Designing a nanobody against a Desmospora acetyltransferase

The starting design is a 112-residue nanobody with no reliably predicted position on its target, ribosomal-protein-serine acetyltransferase from Desmospora (possibly a single domain of it). Nothing here was made or assayed: structures and outcomes alike are computed.

Target sequence: MEKRQVTPMLILQGDPEIVLILFQLKDAPSLYHLINSSRNHLEPWLPWIREIHSLQAVEGYITRSLFDFSKGRQLHFGIWHQARLTGSVTVERIDTNSRIAELGYWLAPAYTGKGWMKRSVSQVIQYLFERHNINRVEIRCETDNKASNQVAQRLGFQLEGTLRQGAWKDGRFVDLHLYSLLRCHWKSPVDHCFTQINPPTLRT

Starting design: EVQLVESGGGLVQAGGSLRLSCVASGITLGNNMLAWYRQPPGNERDWVATIVVGVKNHADSVKGRFTVSRDNAKNTLYLQMNSLEPEDTATYYCWDRDNQIWGQGTLVTVSS

Residues are numbered sequentially along each chain, without an antibody numbering scheme. Each round applies its replacements to the current lead, the best design so far.

Q: What does T50->S, in the binder's CDR2, do in round 1?

A: Predicted affinity is essentially unchanged. Serine keeps threonine's hydroxyl and drops its methyl group, but neither version settles on the target, so there are no contacts to compare. The starting design remains the current lead.

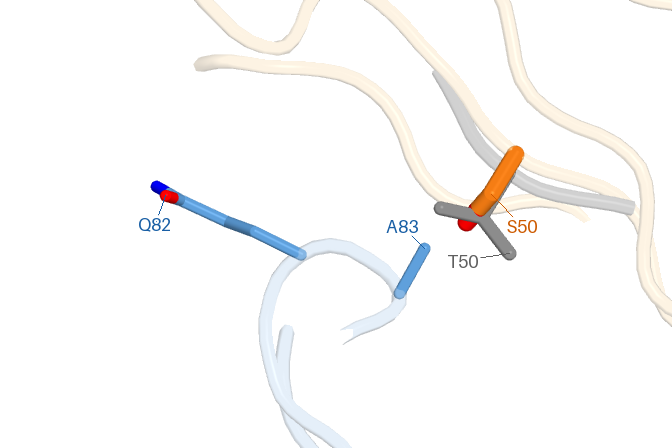
T50->S near target Q82 and A83, with the old side chain gray, the new one orange and target residues blue, as in all the close-ups. Dashes in these pictures mark polar contacts in a single prediction; some don't hold up in repeat predictions, and the text doesn't count them.

Q: Round 2 makes N57->L, also in CDR2. What follows?

A: Predicted affinity increases sharply. The binder now adopts a well-defined pose, with L57 against V19, in a target strand. Leucine probably offers this nonpolar side chain a better partner than asparagine's polar amide. The replacement is carried forward.

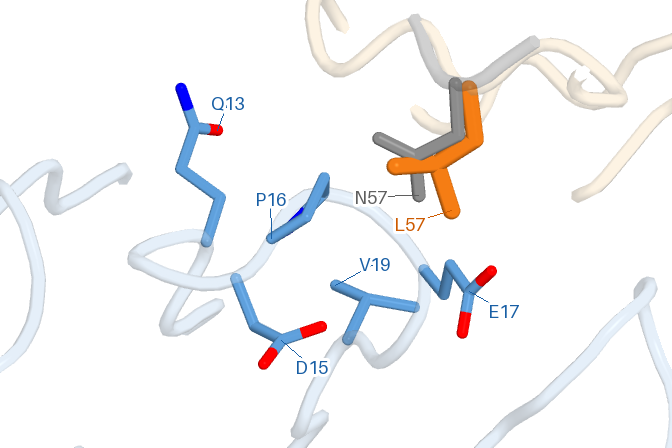
N57->L with target Q13, D15, P16, E17 and V19.

Q: How does L57->S + R97->L fare in round 3?

A: The modelled interface deteriorates severely. In the current lead, L57 touches target V19, while R97, in CDR3, forms a salt bridge with target D27 and leans on target W80. The variant has no dependable pose. Putting a polar residue back at 57 is a plausible cause, but the two effects cannot be separated. Neither replacement is kept.

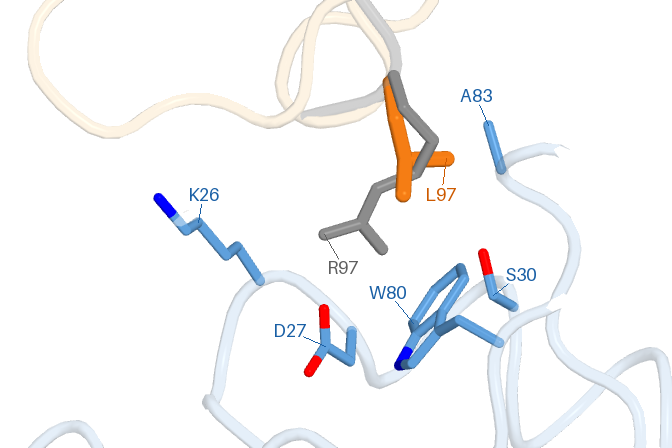
R97->L, laid onto the earlier design's pose, with target K26, D27, S30, W80 and A83.

Q: What comes of V55->W + R97->Y in round 4?

A: Predicted affinity decreases steeply, and the pair is dropped. V55, in CDR2, had rested against target I11 and Q13, and R97 against target D27 and W80. With both changed, the binder's placement becomes uncertain. Two aromatic rings may be hard to accommodate, though this round cannot apportion the loss.

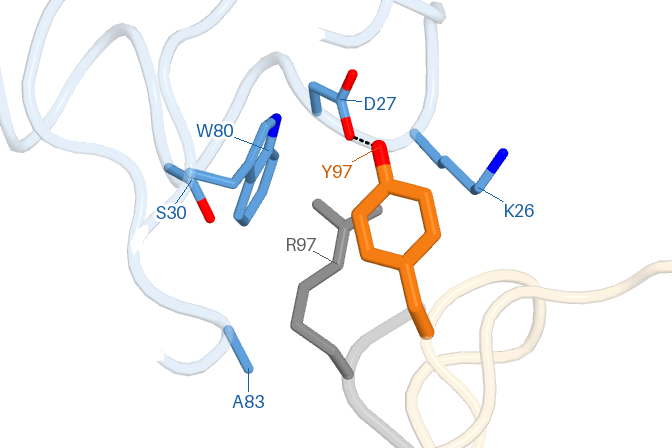
R97->Y with target K26, D27, S30, W80 and A83.

Q: Round 5 tries V52->I in CDR2. What is the effect?

A: The modelled interface deteriorates, so V52 stays. Both side chains lie against I11 and I21 in the target's strands, and the contacts therefore leave the loss unexplained. Valine may already fill the available space.

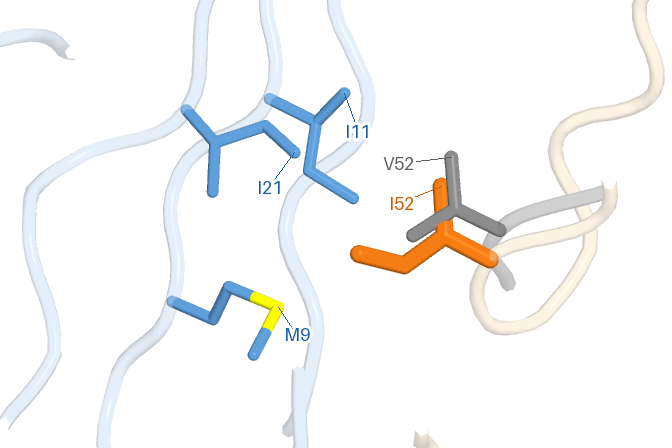
V52->I with target M9, I11 and I21.

Q: What happens with V53->I + D98->K in round 6?

A: There is a large decrease in predicted affinity. V53, in CDR2, had touched target I11 and I197, and D98, in CDR3, had formed a salt bridge with target K26. The variant no longer docks convincingly. Lysine facing lysine could repel, and isoleucine could crowd its neighbours, but neither is tested alone. Both are discarded.

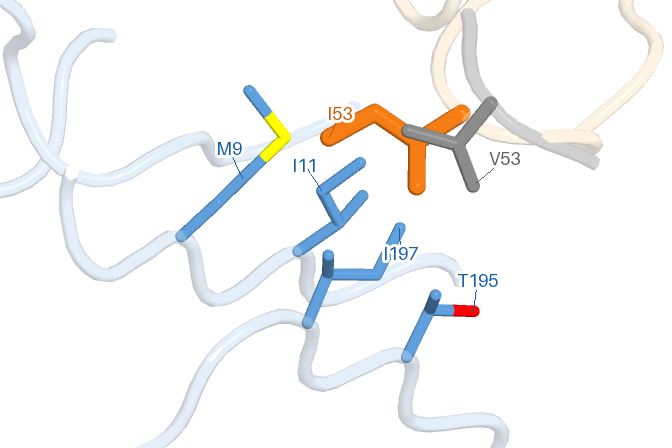
V53->I, laid onto the earlier design's pose, with target M9, I11, T195 and I197.

Q: In round 7, what does A35->L do at the end of CDR1?

A: The modelled interface deteriorates badly, and A35 is retained. Alanine only grazes A83, in a target loop, yet with leucine no clear pose emerges. So light a contact explains little; the replacement may disturb the nanobody's own packing.

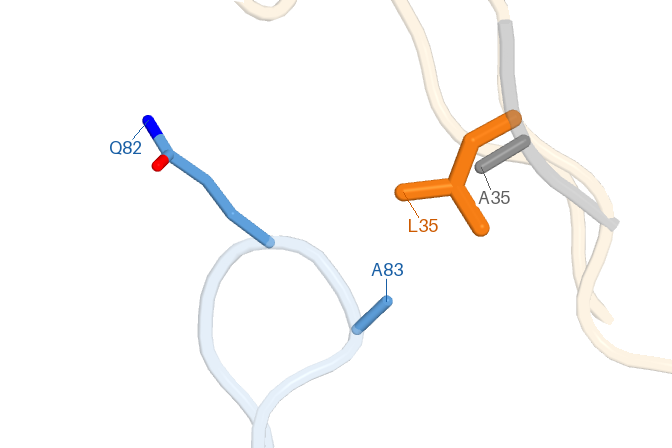
A35->L with target Q82 and A83.

Q: Round 8 makes R97->Y alone. How does it compare?

A: Predicted affinity decreases, and the current lead stands. Tyrosine keeps the contact with target W80 and trades the salt bridge to target D27 for hydrogen bonds to D27 and S30, in a target helix. Binder W95 also loses touch with target A83. The new bonds apparently do not make up for the rearrangement. Since the pose survives here, V55->W probably contributed to the larger loss in round 4.

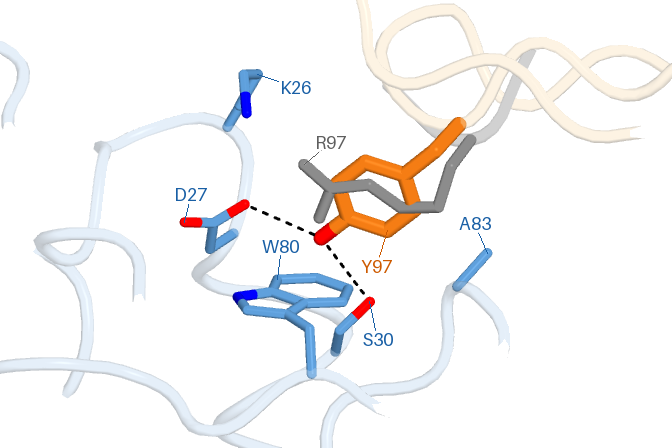
R97->Y with target K26, D27, S30, W80 and A83.

Q: What is the result of N31->K + L57->T in round 9?

A: Predicted affinity falls a long way. N31, in CDR1, had only brushed target I197, while L57 lay against target V19. The variant has no stable placement. As in round 3, a small polar residue at 57 accompanies the collapse, although the lysine could share responsibility. The pair is set aside.

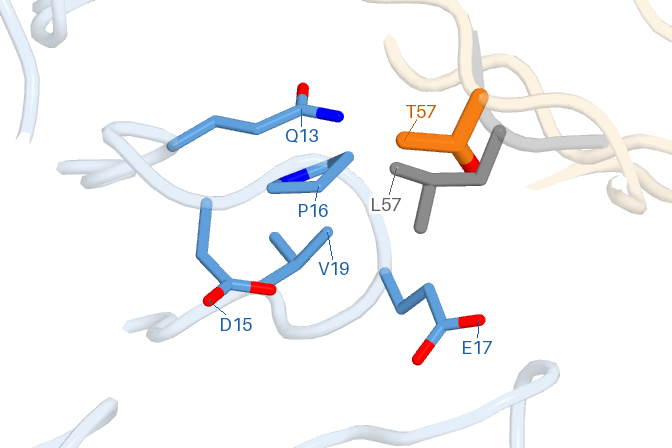
L57->T with target Q13, D15, P16, E17 and V19.

Q: Round 10 tests A35->S. What does the model show?

A: The modelled interface deteriorates greatly, so alanine stays. Its faint contact with target A83 gives way to an undefined pose, which the contacts alone cannot explain. With round 7, this suggests a position that needs to be both small and nonpolar.

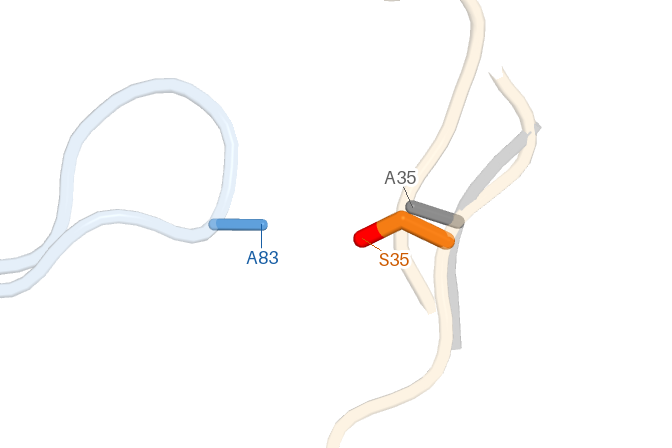
A35->S with target A83.

Q: How does W95->L, at the base of CDR3, fare in round 11?

A: The modelled interface improves. Tryptophan had rested on target A83, whereas leucine makes no lasting target contact. Binder R97 gives up its salt bridge to target D27 and hydrogen-bonds to the backbone of target A83, despite coming near the positive target R84. Removing the bulky ring may let CDR3 settle more comfortably, and that salt bridge appears dispensable. This variant becomes the current lead.

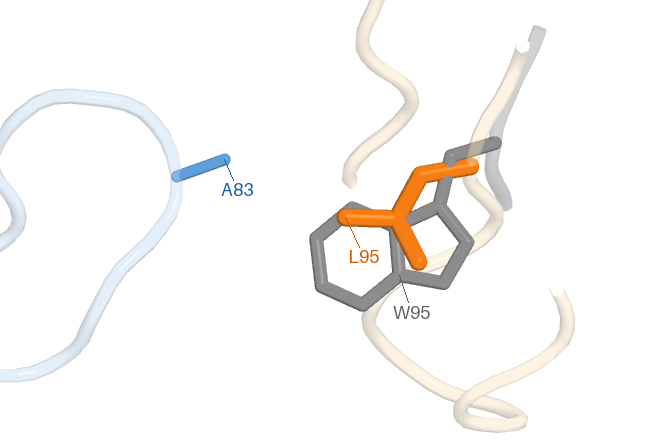
W95->L with target A83.

Q: What does D98->S do in round 12?

A: Predicted affinity decreases. Aspartate had lain against target K26 and formed a salt bridge with it, although close to the like-charged target D27. Serine hardly reaches K26, and a new hydrogen bond from binder N32 to that lysine does not compensate. The attraction to K26 seems to outweigh any repulsion from D27, consistent with round 6. D98 stays.

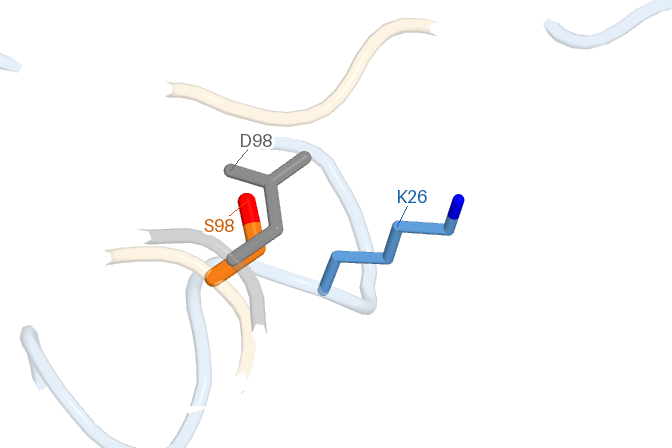
D98->S with target K26.

Q: Round 13 makes L57->M. What is the outcome?

A: The modelled interface deteriorates, and L57 is kept. Methionine still touches target V19 and also reaches E17 in a target loop. Its nonpolar chain preserves the pose, but branched, less flexible leucine may fit V19 better, and brushing a charged residue may add little.

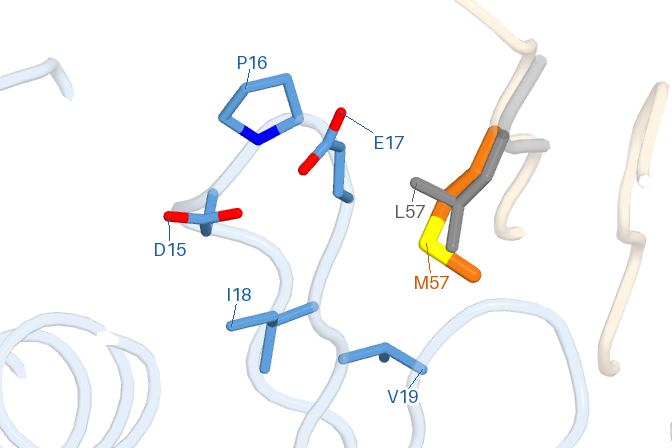
L57->M with target D15, P16, E17, I18 and V19.

Q: What follows from V53->A + R97->P in round 14?

A: Predicted affinity increases, and both replacements are carried forward. Valine had pressed on target I11 and I197; alanine only skims these and target M9. Arginine had touched target W80 and bonded to the backbone of target A83; proline rests on A83 and makes a backbone hydrogen bond to target S30. Elsewhere, binder N31 meets target M9, binder N32 meets target K26, and framework Y37 hydrogen-bonds to target R84. Smaller side chains may allow a closer approach, and proline removes a positive charge near R84, but neither replacement can be credited alone.

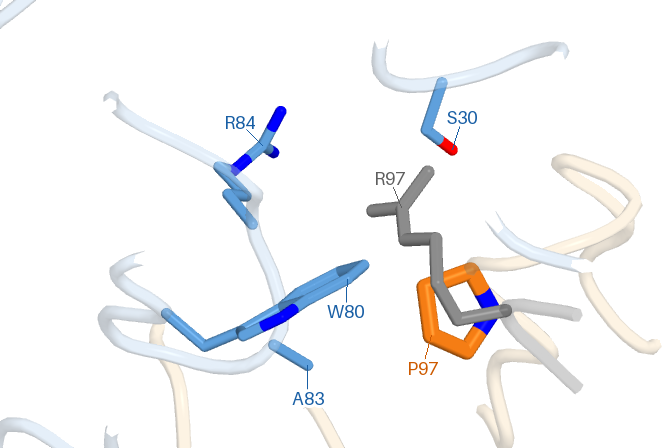
R97->P with target S30, W80, A83 and R84.

Q: What does N31->Q do in round 15?

A: Predicted affinity decreases, so N31 remains. Glutamine touches target M9 just as asparagine does, but binder N32 loses its contact with target K26. The longer side chain may nudge CDR1 out of place.

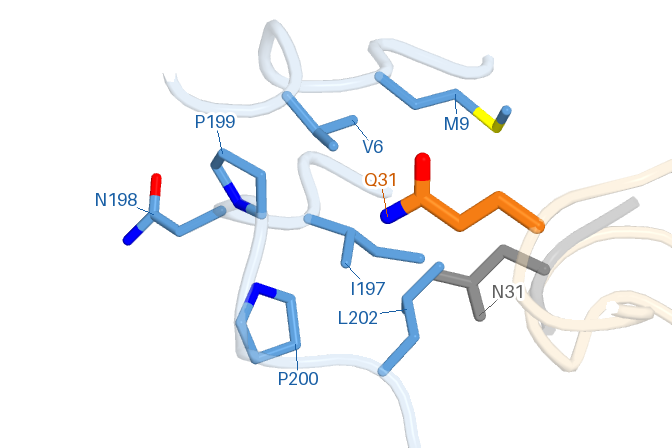
N31->Q with target V6, M9, I197, N198, P199, P200 and L202.

The best design overall comes from round 14 and carries V53->A + N57->L + W95->L + R97->P. Its predicted affinity is far above that of the start, and its interface is modelled with confidence.

Final design: EVQLVESGGGLVQAGGSLRLSCVASGITLGNNMLAWYRQPPGNERDWVATIVAGVKLHADSVKGRFTVSRDNAKNTLYLQMNSLEPEDTATYYCLDPDNQIWGQGTLVTVSS

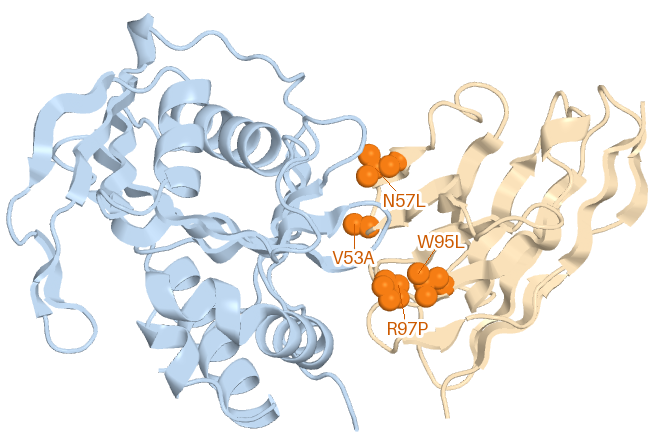
The whole final complex, with the target pale blue, the binder pale orange and side chains that differ from the start as orange spheres.

For this target, the predictions favor modest nonpolar side chains in CDR2: leucine at 57 against target V19, valine at 52 against target I11 and I21, and valine at 55 against target I11 and Q13. In CDR3 they favor aspartate at 98 to pair with target K26, leucine over tryptophan at 95, and proline at 97, by target S30 and A83, when combined with alanine at 53.

Around these, binder N31 and N32 meet target M9 and K26, and binder M33 covers target W80 and A83. From the framework, W47 rests on target Q82, while Y37 hydrogen-bonds to the Q82 backbone and to target R84. Binder D60 sits near the like-charged target E17, a possible weakness left untested.

The predictions argue against polar residues at binder position 57, losing the negative charge at 98, tyrosine at 97, and exchanging A35 for something bulkier or more polar. They also disfavor larger side chains at 31 and 52, and probably at 55. Across this site, they favor a compact fit over added bulk.